# Reading the interface of a ferredoxin minibinder, edit by edit

The target is a ferredoxin, a member of a family of small iron–sulfur proteins that carry electrons.

Target sequence: MPYVITQACVDVMDKSCMEECPADCIYEGDRMLYIQPDECVECGRCEPVCPQISIFHHEDLPEEGRRFERINAEFFTLGLGGEPLGSPGGARKVGRVGHDHPEAVA

The binder is a helical miniprotein of 70 residues.

Starting sequence: SERERREAKARAKELIREYPGLSPEELLDKFIEENPDEDDTEFLFFAVHVAKLLGSPYDYREIKRRIERR

A model of the two together, with the target as the first chain:
């Protein structure tokens, strides 16, 4: 299991993590960013660059952010704004998706 | 890397316990002094884990600058 972006990202979206990600697997929703769990190579370069400390290795998730492991994954597998994103293989080519997982922003 | 994350996390816990009066910045200086040959990635992991464990403010640019000046 990969790195996970949690609630502290909501309405901040600093994006320094996207600049650091060698797999380009951090995707832009509307109010937060999401890590594609199958594309993440677990390098951890994204974790220390977030000014909100929103990013955790899945083993280090605090209890209050545990649900975000599922939320990050479901952003890609649910058809939230049409067809599921799946594993596009690059966030820069996809750009801003324009929606969020409903539980991330509820 | 996963090795660097695990080592940095373990050392953060140890140094916080060993030096309970040090600030996050002083703890980072201590870790760098102990590990002068480690790369910047491990120092960055150390700094973010200290911030998480202590619930302290975190300034990535200042931390990065501090590491680069070593």

The site on the target includes helical residues (Glu47, Pro48, Val49, Glu59, Asp60), strand residues (Tyr3, Ile55, Phe56, His57) and loop residues (Glu42, Cys43, Cys50, Pro51, Ile53).

All structures and outcomes described here are computed predictions, plausible but not verified by measurement. Each variant is made from the best design so far, the incumbent, and compared with it.

## 1. Y60I

Replacing Tyr60, in the binder's fourth helix, with isoleucine is predicted to be harmful. The edit trades an aromatic ring for a smaller, branched hydrocarbon. Neither the starting design nor this variant has a reliable placement on the target, so contacts cannot explain the difference. The starting design remains the incumbent.

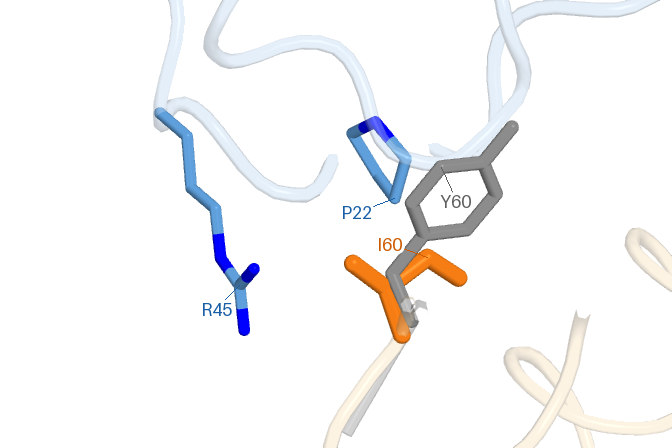
Y60I near target Pro22 and Arg45, with the old binder laid onto the new pose, the old side chain in gray, the new one in orange and target residues in blue. In every panel, a dashed line is a polar contact in that particular model; the text counts only contacts that most of the models share.

## 2. E2Q+R61E

Changing Glu2 in the binder's first helix to glutamine, and Arg61 in its fourth to glutamate, is also predicted to be harmful. One edit removes a negative charge and the other reverses a positive one. With the binder's position still uncertain, neither can be tied to an interaction, and the pair is dropped.

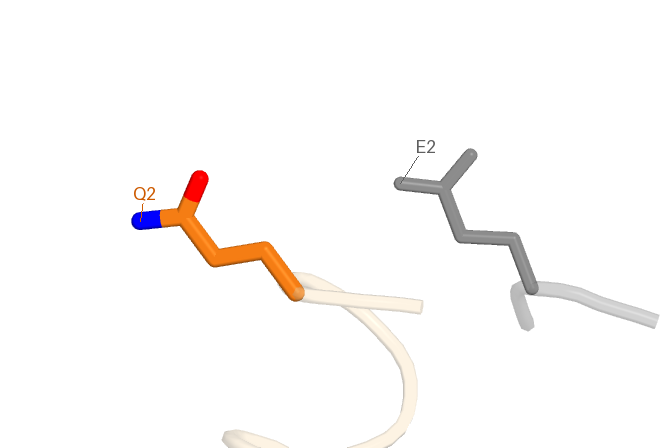
E2Q, with the old binder laid onto the new pose and no target residue near enough to draw.

## 3. T41M

Methionine in place of Thr41, in the binder's third helix, comes out as harmful in the prediction. The side chain becomes longer and less polar, but there is no dependable interface to inspect before or after. Thr41 stays.

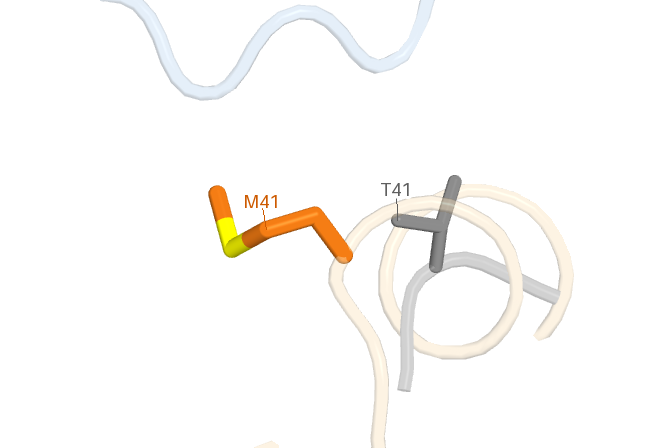
T41M, with the old binder superimposed on the new pose and no target residue within drawing range.

## 4. Y60P

Proline in place of binder Tyr60 is predicted to be helpful. The binder now takes up a defined position, with its Pro60 resting against target Val49 and Pro51.

Proline's compact, nonpolar ring suits these hydrophobic neighbors. It also restricts the backbone, which is often tolerated near the start of a helix, as here. Since isoleucine does not help, the benefit probably comes from proline's shape or rigidity more than from hydrophobicity alone. This variant becomes the incumbent.

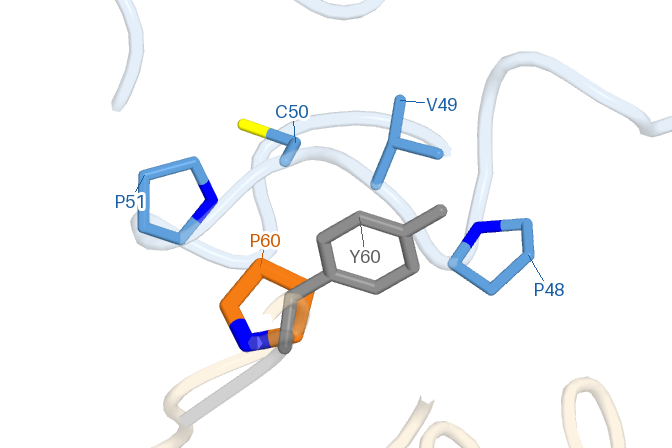
Y60P beside target Pro48, Val49, Cys50 and Pro51.

## 5. E2Q+S56A

This variant combines glutamine at binder position 2 with alanine at loop position 56, and the pair is predicted to be helpful. In the incumbent, binder Glu2 lies close to target Glu42 and Glu59, bringing negative charges together. The neutral Gln2 instead hydrogen-bonds to the backbone of target Glu42 and to His57, against which it also packs. Binder residue 56 only grazes target Ile53, whether as serine or alanine.

Exchanging repulsion for hydrogen bonds is the likeliest explanation, although neither edit is tested alone. E2Q also appears in the discarded variant 2, with another partner and without Pro60, so context seems to matter. Both edits are carried forward.

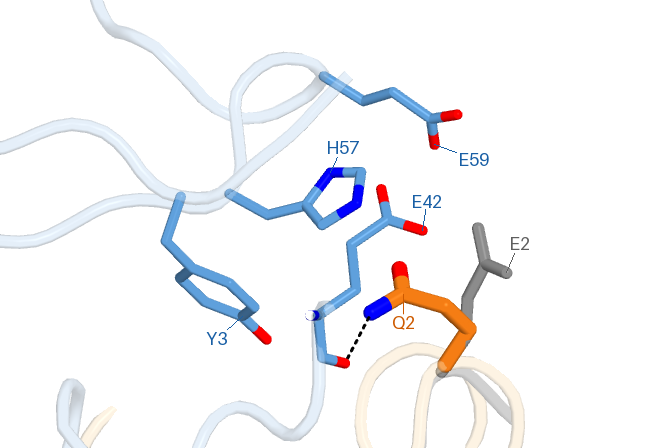
E2Q among target Tyr3, Glu42, His57 and Glu59.

## 6. R5S+A51V

Serine for Arg5 in the binder's first helix, together with valine for Ala51 in its third, is predicted to be very harmful. Arg5 lies against target His57 and forms salt bridges with Glu59 and Asp60, while Ala51 makes only slight contact with target Ile53. The variant has no reliable placement.

Serine has neither arginine's reach nor its charge, and valine may crowd a spot that fits alanine. Either could be responsible, and neither is kept.

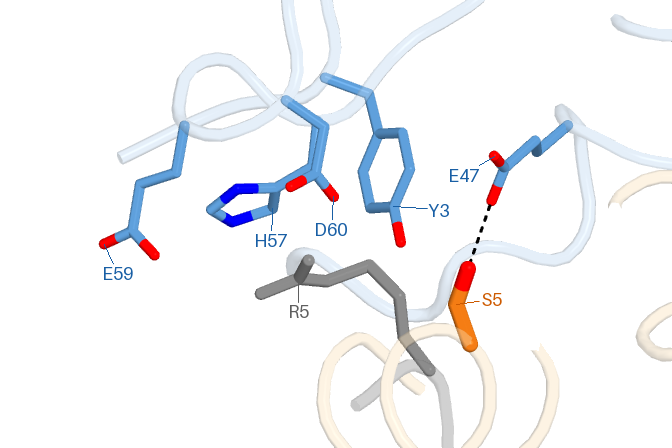
R5S with target Tyr3, Glu47, His57, Glu59 and Asp60.

## 7. P60Y

Returning binder Pro60 to tyrosine is strongly harmful in the prediction. Tyr60 still meets the target, but it lies against Pro48 and Val49, whereas proline covers Val49 and Pro51. The loss of the Pro51 contact, of proline's backbone restraint, or of both may account for the result. A larger side chain does not necessarily fit better, and Pro60 stays.

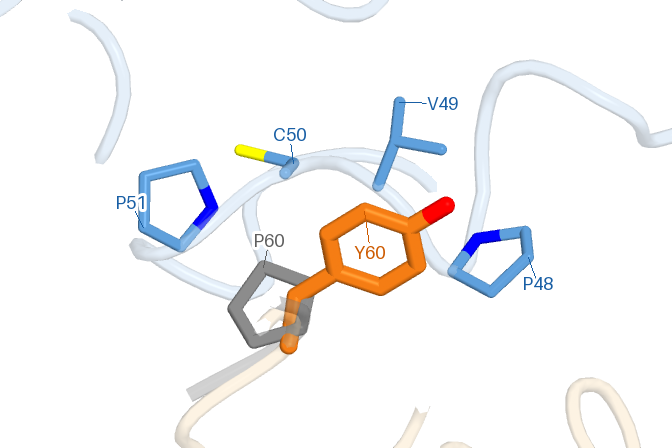
P60Y next to target Pro48, Val49, Cys50 and Pro51.

## 8. H49N+P60L

Changing His49 in the binder's third helix to asparagine and Pro60 to leucine is predicted to be very harmful. In the incumbent, His49 brushes target Glu47 and Asp60, and Pro60 sits on target Val49 and Pro51. After the edits, the binder's position becomes uncertain.

Leucine is nonpolar but lacks proline's ring, so the outcome fits a specific preference for proline. Its effect cannot be separated from that of H49N, however. The incumbent is unchanged.

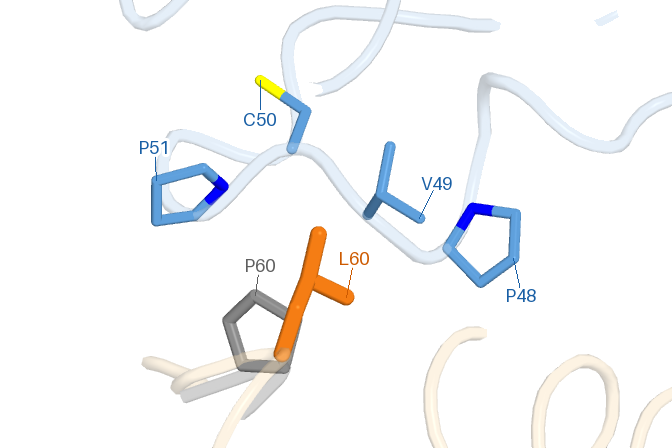
P60L near target Pro48, Val49, Cys50 and Pro51, with the variant laid onto the earlier design's pose.

## 9. E42Q+F45N

Two edits in the binder's third helix, Glu42 to glutamine and Phe45 to asparagine, are together predicted to be very helpful. Binder residue 42 has no persistent contact with the target in either form. Phe45 packs against target Gly44, whereas Asn45 only skims target Pro48. Elsewhere, binder Gln2 gains packing against the target's Glu42.

These modest changes do not fully explain so large a gain. Removing a negative charge may ease the approach to an acidic surface, and removing a bulky ring may let the binder settle more comfortably. Neither edit can be credited alone, and both enter the new incumbent.

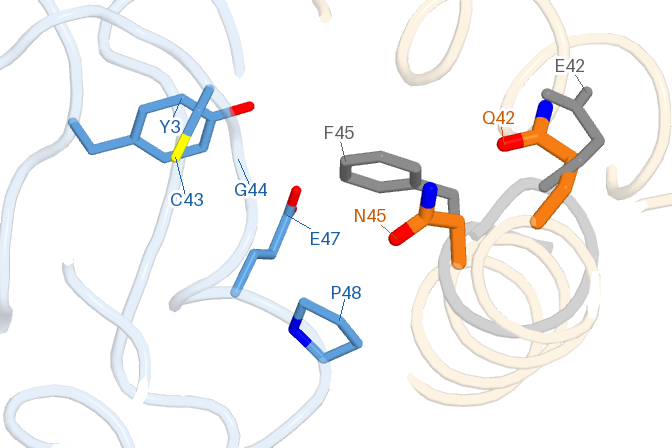
E42Q+F45N with target Tyr3, Cys43, Gly44, Glu47 and Pro48.

## 10. V48P

Proline in place of binder Val48 is predicted to be highly harmful. Val48 projects from the third helix onto target Glu47 and Pro48, and the variant no longer has a well-defined position. Proline lacks the backbone amide hydrogen needed within a helix, so it probably distorts this one as well as altering the packing. Val48 is retained.

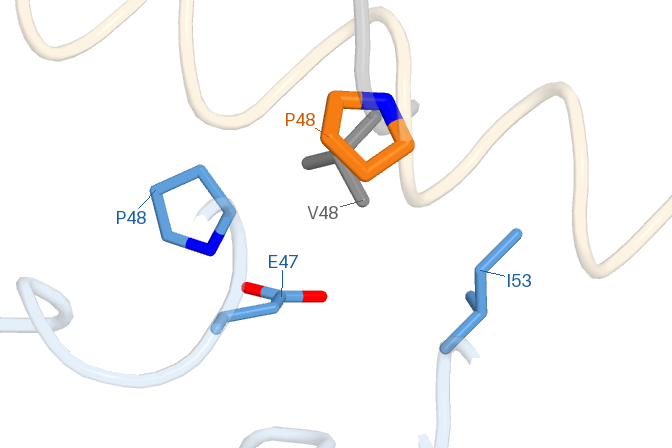
The binder's V48P edit beside target Glu47, Pro48 and Ile53.

## 11. R5T

Exchanging binder Arg5 for threonine has a harmful predicted effect. The salt bridges to target Glu59 and Asp60 disappear, along with the packing on His57, and Thr5 makes only glancing contact with target Tyr3, Gly44 and Glu47. Binder Val48 also loses its packing against target Glu47.

This single edit supports what variant 6 could only suggest: a long, positive side chain appears to suit this acidic patch. Arg5 stays.

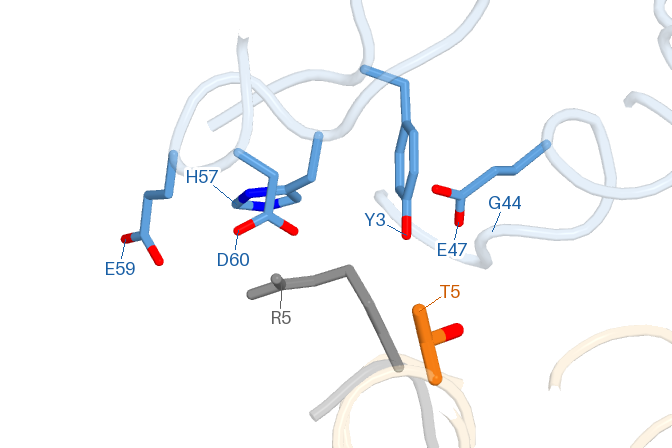
R5T with target Tyr3, Gly44, Glu47, His57, Glu59 and Asp60.

## 12. H49K

Lysine for binder His49 is predicted to be very harmful. Where histidine lightly touches target Glu47 and Asp60, lysine forms a salt bridge with Glu47. Meanwhile, binder Ser1 loses its backbone hydrogen bond with target Cys43, and binder Gln2 loses its hydrogen bonds to target Tyr3 and the Glu42 backbone.

The new charge pair may shift the binder enough to dislodge its N-terminus. An attractive local contact has to be weighed against the whole interface, and this edit is discarded.

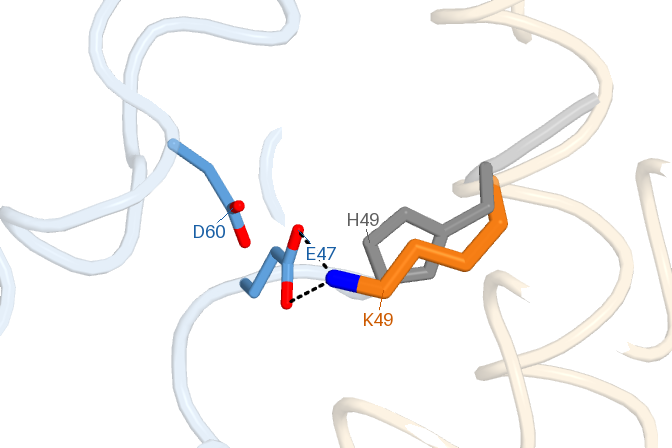
H49K alongside target Glu47 and Asp60.

## 13. Q2H+Y58Q

Histidine for binder Gln2, combined with glutamine for the binder's loop residue Tyr58, is predicted to be strongly harmful. Gln2 hydrogen-bonds to target Tyr3, His57 and the Glu42 backbone, and packs against Glu42 and His57. Tyr58 lies on target Pro48 and Ile53 and hydrogen-bonds to the Pro48 backbone. The variant cannot be placed with confidence.

Histidine may not reproduce glutamine's bonding geometry, and glutamine lacks tyrosine's broad ring. Their shares of the loss are unknown, and both are dropped.

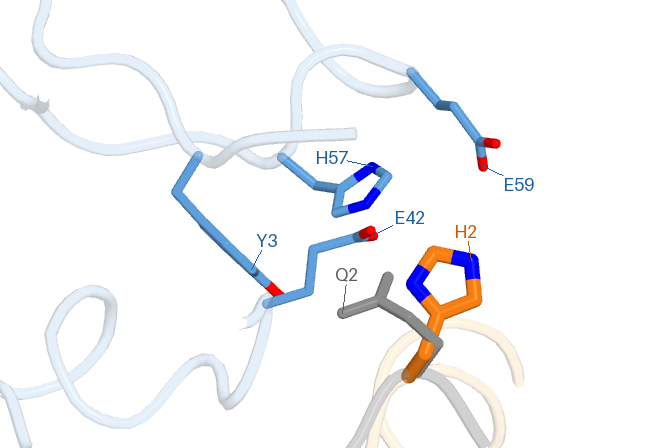
Q2H among target Tyr3, Glu42, His57 and Glu59.

## 14. H49N

On its own, asparagine at binder position 49 is predicted to be very harmful. The faint contacts of His49 with target Glu47 and Asp60 vanish. Binder Gln2 gains a different hydrogen bond to target Glu42, but loses its packing on that residue and its bonds to the Glu42 backbone and Tyr3.

Both lysine and asparagine thus disturb Gln2, suggesting that His49 helps orient the binder despite its slight direct contact. H49N may also have contributed to the result of variant 8. His49 remains.

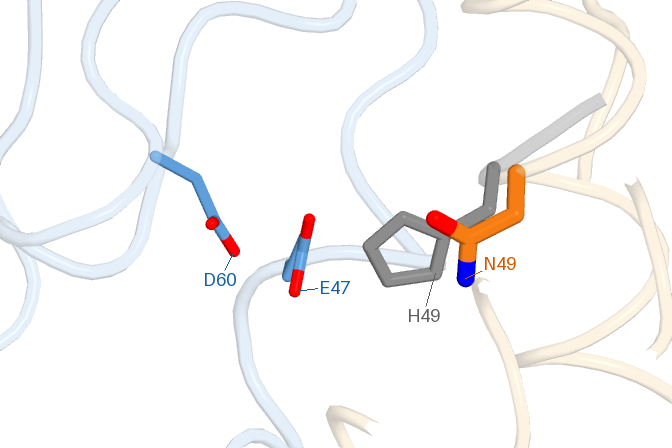
H49N alongside target Glu47 and Asp60.

## 15. A51S+A56L

The prediction for serine at binder position 51 with leucine at position 56 is a very harmful one. Both original alanines just reach target Ile53, and the variant has no dependable placement. A hydroxyl may be unwelcome beside this nonpolar residue, or leucine may be too bulky, but such light contacts do not settle the cause. Both alanines stay.

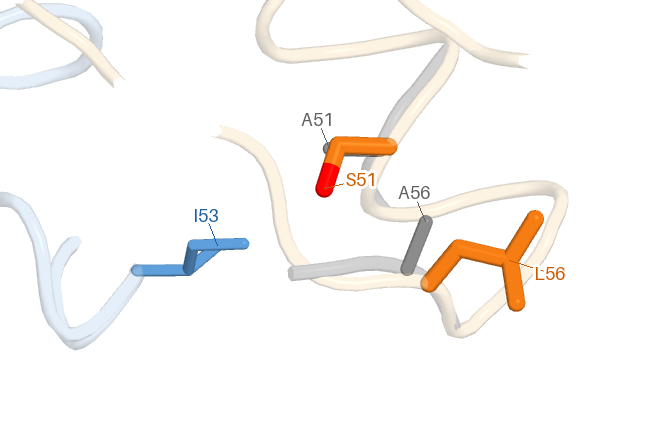
A51S+A56L around target Ile53, with the variant laid onto the earlier design's pose.

## 16. V48N

Replacing binder Val48 with asparagine is predicted to be highly harmful. Valine packs against target Glu47 and Pro48, whereas the variant's position is unresolved. A polar amide is probably a poor match for the target's proline ring. Together with V48P, this suggests a need for both nonpolar packing and an intact helix. The incumbent stands.

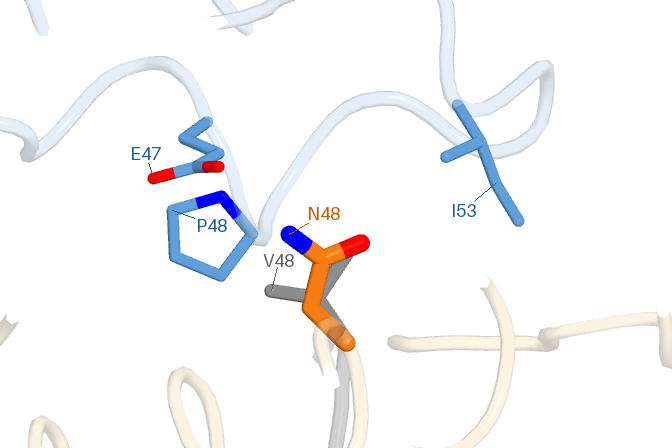
V48N near target Glu47, Pro48 and Ile53, with the variant superimposed on the earlier design's pose.

## 17. S1D+P60Y

Aspartate for the binder's N-terminal Ser1, together with tyrosine for Pro60, is predicted to be very harmful. The backbone hydrogen bond from Ser1 to target Cys43 is lost, and Asp1 finds no lasting contact. Tyr60 again lies on target Pro48 and Val49 and leaves Pro51, while binder Gln2 stops packing against target Glu42.

Added negative charge may be unfavorable near this acidic region, but P60Y alone is very harmful in variant 7, so the role of S1D is uncertain. Neither edit is kept.

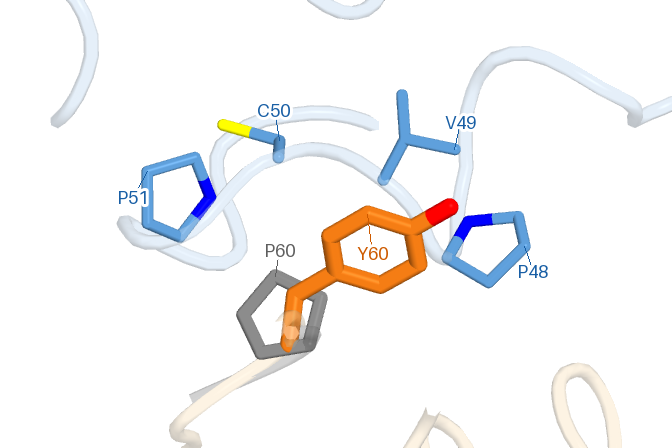
P60Y with target Pro48, Val49, Cys50 and Pro51.

## The best design and what the target favors

The best design is variant 9, which carries E2Q+E42Q+F45N+S56A+Y60P. It is predicted to be far better than the starting design, and its interface is modelled with confidence.

Final sequence: SQRERREAKARAKELIREYPGLSPEELLDKFIEENPDEDDTQFLNFAVHVAKLLGAPYDPREIKRRIERR

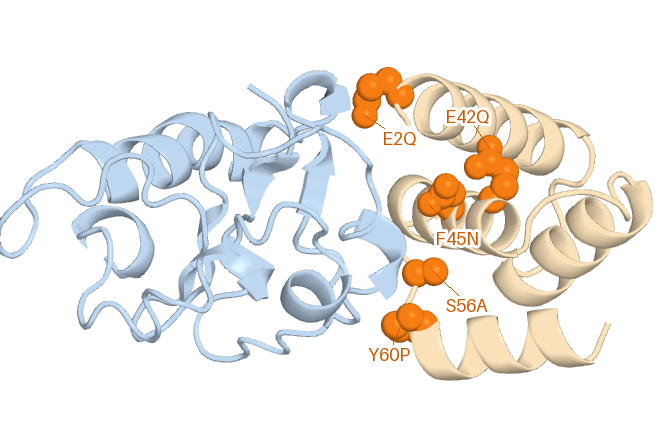
The whole final complex, with the target in pale blue, the binder in pale orange and side chains that differ from the start as orange spheres.

At the binder's N-terminal end, the predictions favor neutral hydrogen-bonding residues followed by positive ones. Ser1 pairs backbone to backbone with target Cys43, and Gln2 engages target Tyr3, Glu42 and His57. Arg5 forms salt bridges with target Glu59 and Asp60, and Lys9 also pairs with Asp60.

Around the target's prolines, they favor well-fitted nonpolar surfaces: binder Leu44 and Val48 on target Pro48, Tyr58 on target Pro48 and Ile53, and Pro60 on target Val49 and Pro51. Binder Lys52 adds a salt bridge to target Glu47, a hydrogen bond to the Ile55 backbone, and packing on Glu47, Ile53 and Phe56. Lys9, Leu44 and Lys52 are never edited, so their roles rest on modelled contacts alone.

The predictions also favor keeping the binder's His49, its small Ala51 and Ala56, and the Gln42 and Asn45 pair. They argue against shortening Arg5, placing proline or a polar amide at position 48, replacing Pro60 and, less certainly, putting acidic residues at the N-terminus. They also disfavor a new salt bridge that comes at the cost of the N-terminal hydrogen bonds.